# Tuning a helical minibinder against a Desulfurococcus protein

The target is a putative transcriptional regulatory protein from Desulfurococcus, or possibly one domain of it.

Target sequence: MKYGLLTEKQYLVLKYRAQGLTQEEIARILGISRSTIAVIEKSALRKIRMAEETIRLYRLLHAAGYIDIPAGTHMAEIPGMLIKKADELGIKLKGDFNLIYGQLRLLIGARVTRLPRYVRAVIHSDGSYEFYLLT

Starting binder, 69 residues: MEEMLELLRELKEYLKKLNNPEAREELERFIALFVELLAELEEGGTEEDYEVTERAFREQFERFKRRVQ

A model of the two together, with the target as the first chain:
């Protein structure tokens, strides 16, 4: 599957968009109407969102446990919360305090003192973990 | 702030006593993060931010010490 779930046209449209081209510019390159590019792009992005959700659901089905971390929680408290949960589950996390903090900071994308949005942290039996920004 | 500086001194003193290379590296990364956060708090942290941060790092330090003994 050369383009995964995307058709070749869907892939090309997303590629040109990532390069900064407008739908009108892409239409000119591909020799089709701008309105057709808009439909192709919308369909491609829908496939992307569906794939992301499918992966998220699959990993949640196999989670050993999780914690819910409300907005406003102090960032420095969060690694300890995850470590404590992993200890309760009898799981050795594949990360220390520092790595957990760094991964969370990367997810948030900013240097903040308090968590700006609700986060779910998921722990797997192999010690891997993920953070999800939930709405 | 004084509490965070005291914890920093304790961390550095404990590092001098550690012989296990992996434990030393882990503690060094922990200290580096602590120093980074202290610097960030100096730029705009509240008193509460200092207190919560110190408590969180102190709790982890105590857990670390139990694990490496």
């Amino acid at each position: 599957m050369k383009y995964g779930l995307l058709t070749e046209k869907q892939y090309l449209v997303l590629k040109y968009r990532a390069q900064g081209l407008t739908q009108e510019e892409i239409a000119r390159i591909l020799g089709i109407s701008r309105s057709t590019i808009a439909v192709i792009e919308k369909s491609a992005l829908r496939k992307i969102r569906m794939a992301e959700e499918t992966i998220r659901l699959y990993r949640l089905l196999h989670a050993a446990g999780y914690i819910d971390i409300p907005a406003g929680t102090h960032m420095a408290e969060i690694p300890g919360m995850l470590i404590k949960k992993a200890d309760e589950l009898g799981i050795k996390l594949k990360g220390d305090f520092n790595l957990i903090y760094g991964q969370l900071r990367l997810l948030i994308g900013a240097r903040v003192t308090r968590l700006p949005r609700y986060v779910r942290a998921v722990i797997h039996s192999d010690g891997s973990y993920e953070f999800y920004l939930l709405t | 702030m004084e509490e965070m500086l005291e914890l920093l001194r304790e961390l550095k003193e404990y590092l001098k006593k550690l012989n296990n290379p992996e434990a030393r590296e882990e503690l060094e990364r922990f200290i580096a993060l602590f120093v980074e956060l202290l610097a960030e708090l100096e730029e705009g942290g509240t008193e509460e931010d200092y207190e919560v941060t110190e408590r969180a790092f102190r709790e982890q330090f105590e857990r670390f010490k139990r694990r490496v003994q």

The target site centres on the aromatic rings of F97 and Y101, with H74 and A76 nearby. Around them the target presents polar N98, acidic D96, and the arginines R105, R111 and R114. The binder meets this surface with helices 2 and 3.

All structures and changes in binding here come from computation, not experiment. Each mutant is made from, and compared with, the best design so far, called the parent. Below, residues belong to the binder unless marked as the target's.

## 1. Q60L and R63K

On helix 3, Q60 rests on target F97, while R63 touches target I83 and forms a salt bridge with target D87. Once these swaps are introduced, the predicted interaction weakens sharply. No reliable bound arrangement emerges, so contacts cannot tell us which swap matters.

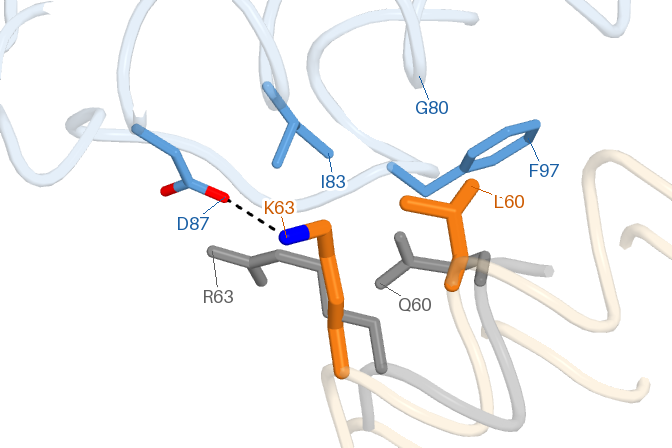
R63K and Q60L near target G80, I83, D87 and F97, with old side chains gray, new ones orange and target residues blue. Dashes in these pictures mark polar contacts in a single prediction; the discussion ignores those that don't recur across predictions.

## 2. E40L and D49N

E40 on helix 2 pairs with target R105 and R111. D49 on helix 3 hydrogen-bonds to target H74 and touches target T113. The prediction is weaker binding than the parent's. N49 keeps the hydrogen bond, and L40 lies against target R111 and T113. Both salt bridges at position 40 disappear, as does one from E36 to target R111, so removing acids beside a basic patch may be the cost.

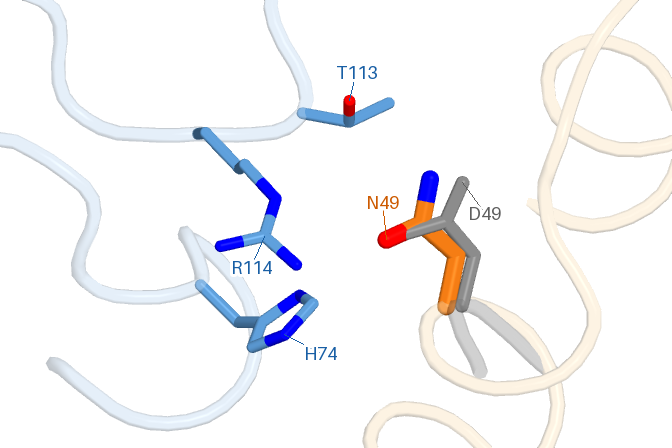
D49N beside target H74, T113 and R114.

## 3. L38R, T53Y and Q60N

L38 on helix 2 has no lasting target contact. On helix 3, T53 touches target A76 and Q60 touches target F97. If these swaps are made, binding is expected to improve. Y53 reaches target H74, A76 and Y101, hydrogen-bonding to the last. N60 stays on target F97, and R38 finds no partner. The tyrosine's broader coverage is a likely reason, though it is not tested alone. This mutant becomes the parent.

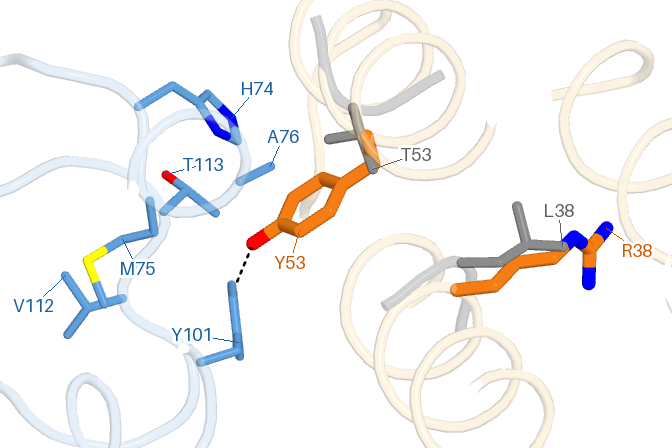
T53Y and L38R, with target H74, A76 and Y101.

## 4. F30W, E40V and Y53F

F30 on helix 2 lies against target F97 and N98, E40 meets target R105 and R111, and Y53 spans target H74, A76 and Y101. With these swaps applied, modelled binding is greatly reduced. The binder cannot be placed reliably. Extra bulk, a lost charge and a missing hydroxyl are all possible causes.

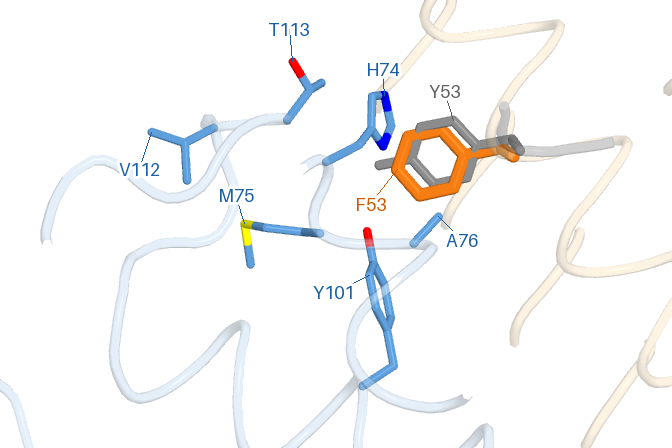
Y53F beside target H74, A76 and Y101.

## 5. L33Y, E36W and D49H

On helix 2, L33 sits against target F97 and Y101, and E36 pairs with target R105. D49 hydrogen-bonds to target H74. Once the swaps are in, the computed interaction becomes much weaker. There is no dependable structure to inspect, but three larger rings may crowd the interface.

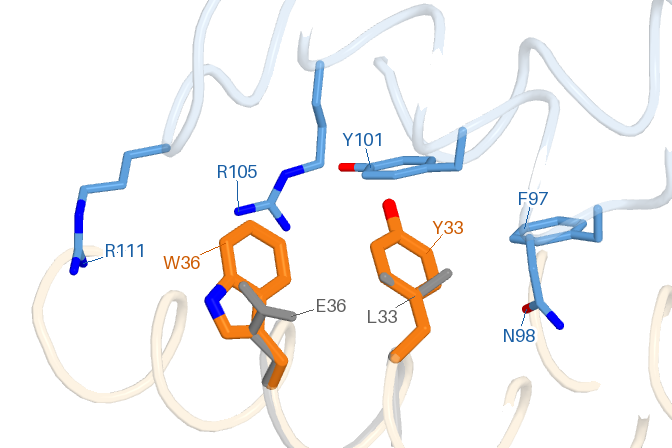
L33Y and E36W laid onto the parent's pose, near target F97, N98, Y101, R105 and R111.

## 6. Y53F and F57V

Y53 hydrogen-bonds to target Y101, and F57, one turn along helix 3, contacts target F97. The computed verdict is binding far below the parent's. F53 only grazes target H74 and A76, V57 makes no lasting contact, and D49 loses its hydrogen bond to target H74. The hydroxyl may help seat ring 53, and valine is probably too short to replace ring 57.

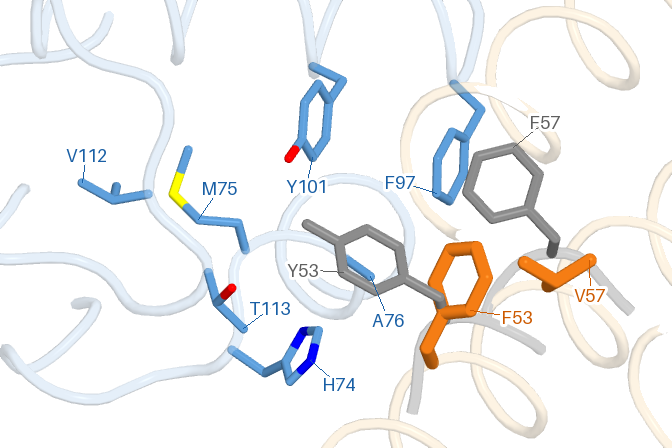
Y53F and F57V near target H74, A76, F97 and Y101.

## 7. E36V and L37T

E36 pairs with target R105, and its neighbour L37 leans on target Y101. If both are swapped, binding is predicted to weaken greatly. V36 has no stable partner, T37 scarcely reaches target Y101, and E40 slips off target R111. Thinner packing may contribute, and two adjacent beta-branched residues may also strain the helix.

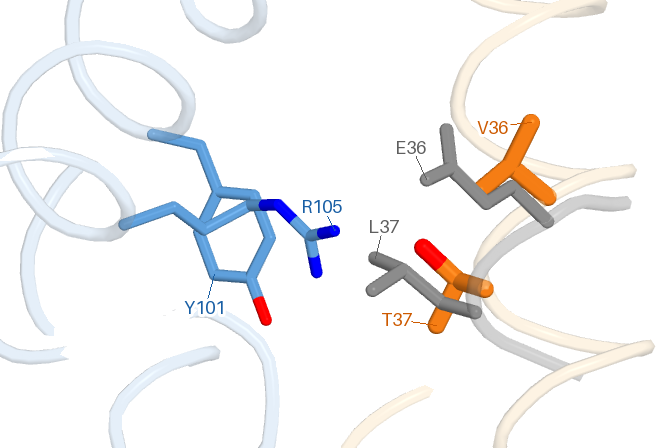
L37T and E36V facing target Y101 and R105.

## 8. E26Y, E36W and E40D

E26 on helix 2 sits near the like charge of target D96, while E36 and E40 both pair with target R105. With these swaps applied, predicted binding drops steeply. No convincing complex forms in the model, leaving the cause unresolved.

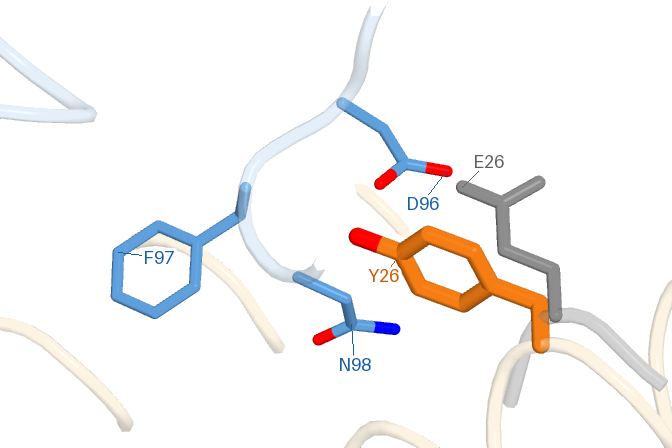
E26Y near target D96, F97 and N98.

## 9. L37V and E42M

L37 touches target Y101, whereas E42, also on helix 2, has no regular partner. Once these swaps are introduced, the modelled interaction persists about unaltered. V37 still reaches target Y101, and M42 stays out of contact. A smaller nonpolar side chain seems sufficient at 37. The parent is retained.

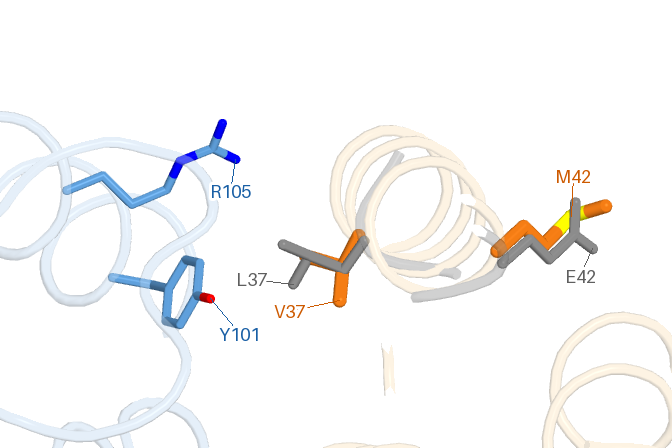
L37V and E42M, with target Y101 and R105.

## 10. E36K and E48D

E36 forms a salt bridge with target R105, and E48 on helix 3 forms one with target R114. The prediction is binding roughly level with the parent's. D48 keeps its bridge, K36 puts a positive charge near target R105, and L33 gains contact with target N98. The bridge at 36 thus appears dispensable, perhaps because E40 also serves that arginine. Neither swap is kept.

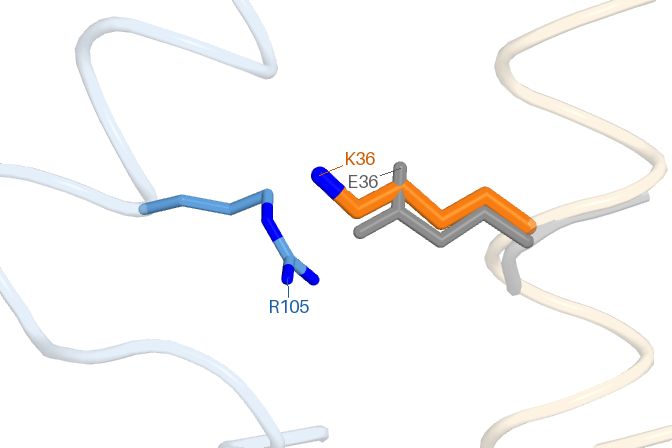
E36K beside target R105.

## 11. E26L and R63Y

E26 lies near target D96, and R63 contacts target I83 and pairs with target D87. If these swaps are made, binding is expected to weaken. L26 merely brushes target D96, while Y63 keeps the packing but loses the salt bridge. That loss may outweigh any relief from repulsion at 26.

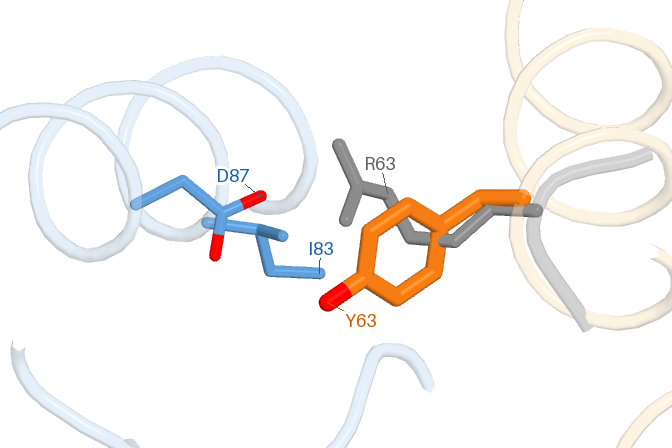
R63Y beside target I83 and D87.

## 12. E26Q, E40K and E48Y

E26 neighbours target D96, while E40 and E48 pair with target R105 and R114 respectively. With all three swapped, computed binding is much reduced. The binder's placement is uncertain, but removing acids and adding a lysine plausibly suits these arginines poorly.

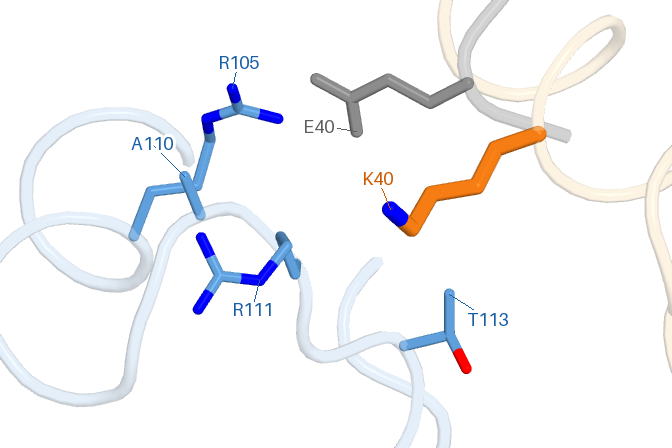
E40K near target R105, R111 and T113.

## 13. L33Y and E36V

L33 contacts target F97 and Y101, and E36 pairs with target R105. Once these swaps are made, the predicted interaction weakens severely, with no trustworthy bound structure. Both mutants carrying L33Y fare badly, hinting at limited room, but each includes other suspects.

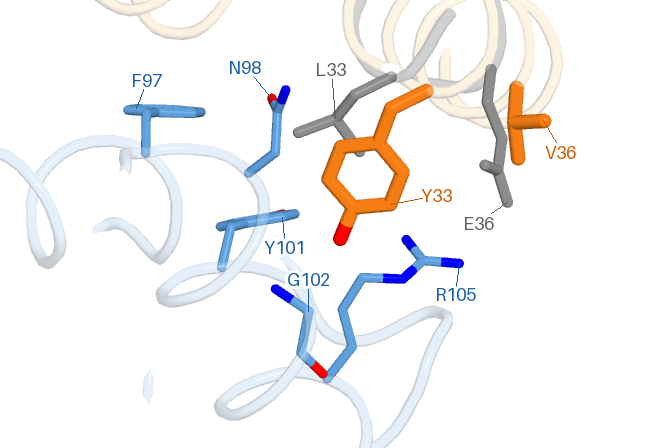
L33Y and E36V near target F97, N98, Y101 and R105.

## 14. E25A and F30H

On helix 2, E25 has no persistent target contact, and F30 rests on target F97 and N98. The computed verdict is stronger binding than the parent's. H30 keeps both contacts and adds a hydrogen bond to target N98, while A25 remains uninvolved. Histidine probably suits this spot because its ring can both pack and engage an amide, although E25A may contribute. Both swaps enter the parent.

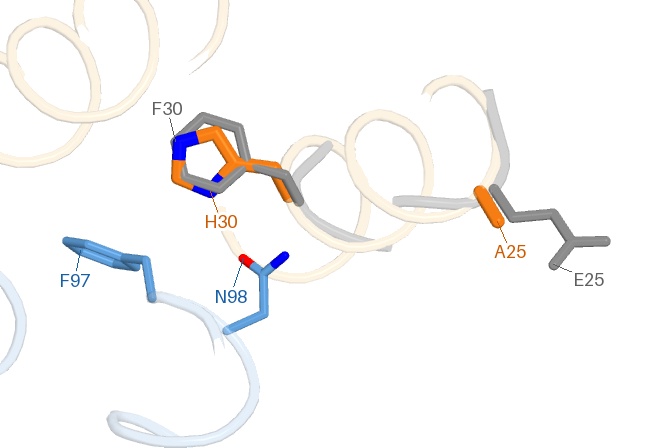
F30H and E25A, with target F97 and N98.

## 15. F34V and E42M

Neither of these helix 2 residues touches the target consistently. If both are swapped, binding is predicted to improve. The new side chains also stay out of contact. Elsewhere, R29 gains target L99, L37 leaves target Y101, and V52 and R55 leave target E77. These contacts do not explain the gain, which might reflect a shift in how the helices sit. Both swaps are carried forward.

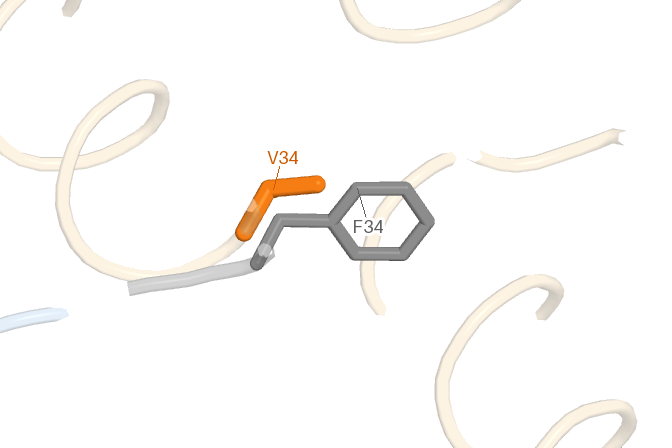
F34V, with no target residue close enough to be drawn.

## 16. H30E and D49L

H30 hydrogen-bonds to target N98, and D49 to target H74. With these swaps applied, modelled binding falls heavily. No bound arrangement is credible, but leucine's side chain cannot hydrogen-bond, and glutamate offers no ring to target F97, so either could be responsible.

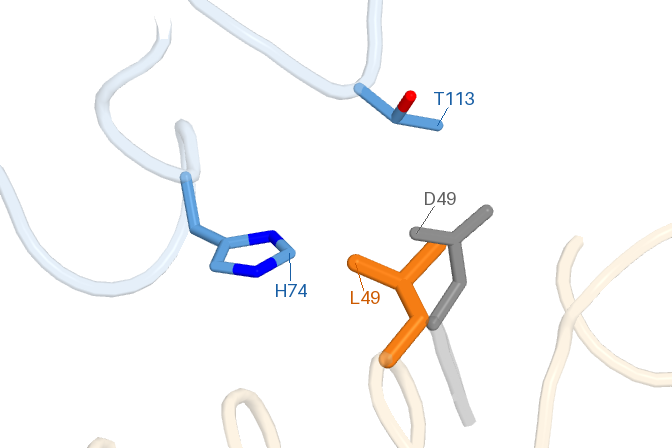
D49L beside target H74 and T113.

## 17. R29H and D49L

R29 on helix 2 pairs with target D96 and touches target N98 and L99. D49 contacts target H74 and T113. Once both are swapped, the predicted interaction weakens dramatically. H29 retains only target N98, and L49 only target T113. Y53 also loses packing against target H74 and Y101, suggesting that the lost polar links help position other residues.

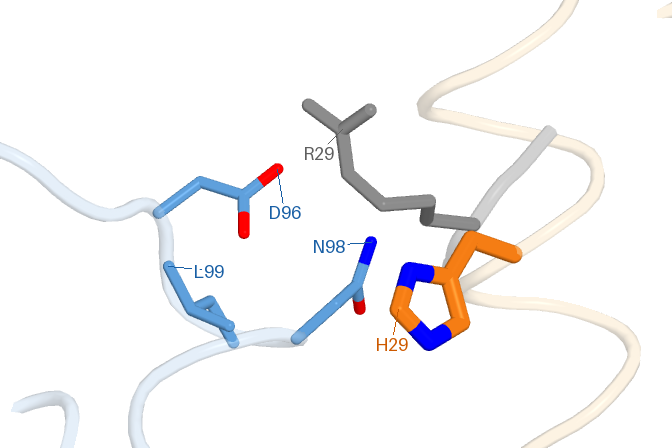
R29H near target D96, N98 and L99.

## 18. N20D and H30F

N20 lies in a loop without a stable target contact. H30 touches target F97 and hydrogen-bonds to target N98. The prediction is far weaker binding than the parent's. D20 finds no partner, and F30 contacts only target F97. Together with mutant 14, this points to the histidine's hydrogen bond, though neither comparison isolates it.

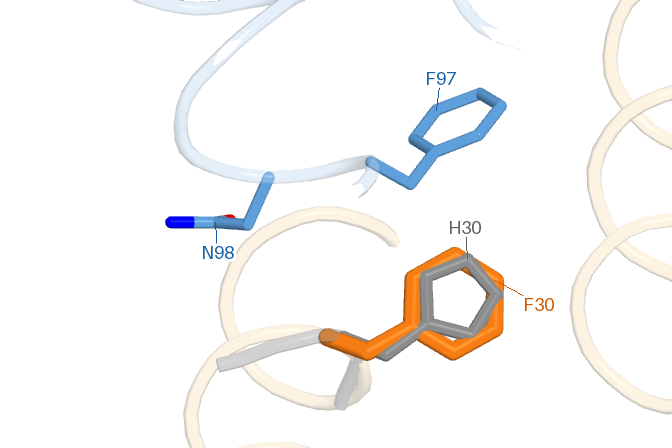
H30F beside target F97 and N98.

## The final design and what the target wants

The best design is mutant 15, which carries E25A, F30H, F34V, L38R, E42M, T53Y and Q60N. It is predicted to bind far better than the start, with a confidently modelled interface.

Final sequence: MEEMLELLRELKEYLKKLNNPEARAELERHIALVVELRAELMEGGTEEDYEVYERAFRENFERFKRRVQ

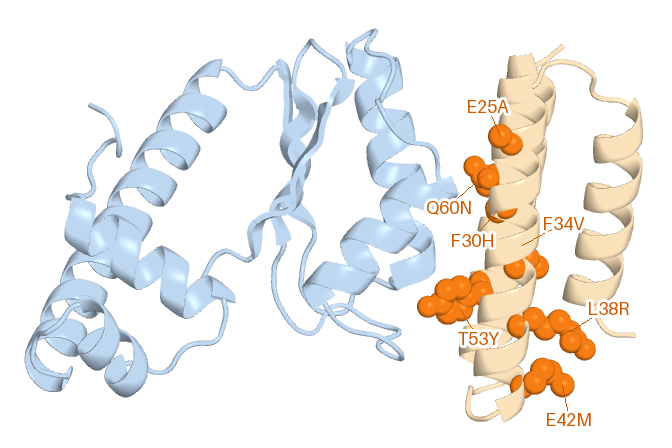
The final complex, with the target pale blue, the binder pale orange and side chains that differ from the start as orange spheres.

The predictions favor rings that also hydrogen-bond: histidine at 30 for target F97 and N98, and tyrosine at 53 for target H74, A76 and Y101. Alongside them, L33 and F57 supply nonpolar packing against the target's aromatic centre.

Around that centre, they favor keeping complementary polar groups: R29 for target D96, D49 for target H74, and acids at 40, 43 and 48 for the target's arginines. Lysine at 36, valine at 37 and aspartate at 48 appear tolerated.

They disfavor mutants that enlarge 33, shrink 57, remove the hydroxyl at 53, put valine or tryptophan at 36, or replace H30, E40 or D49. Because every mutant combines swaps, these preferences for individual positions remain inferences.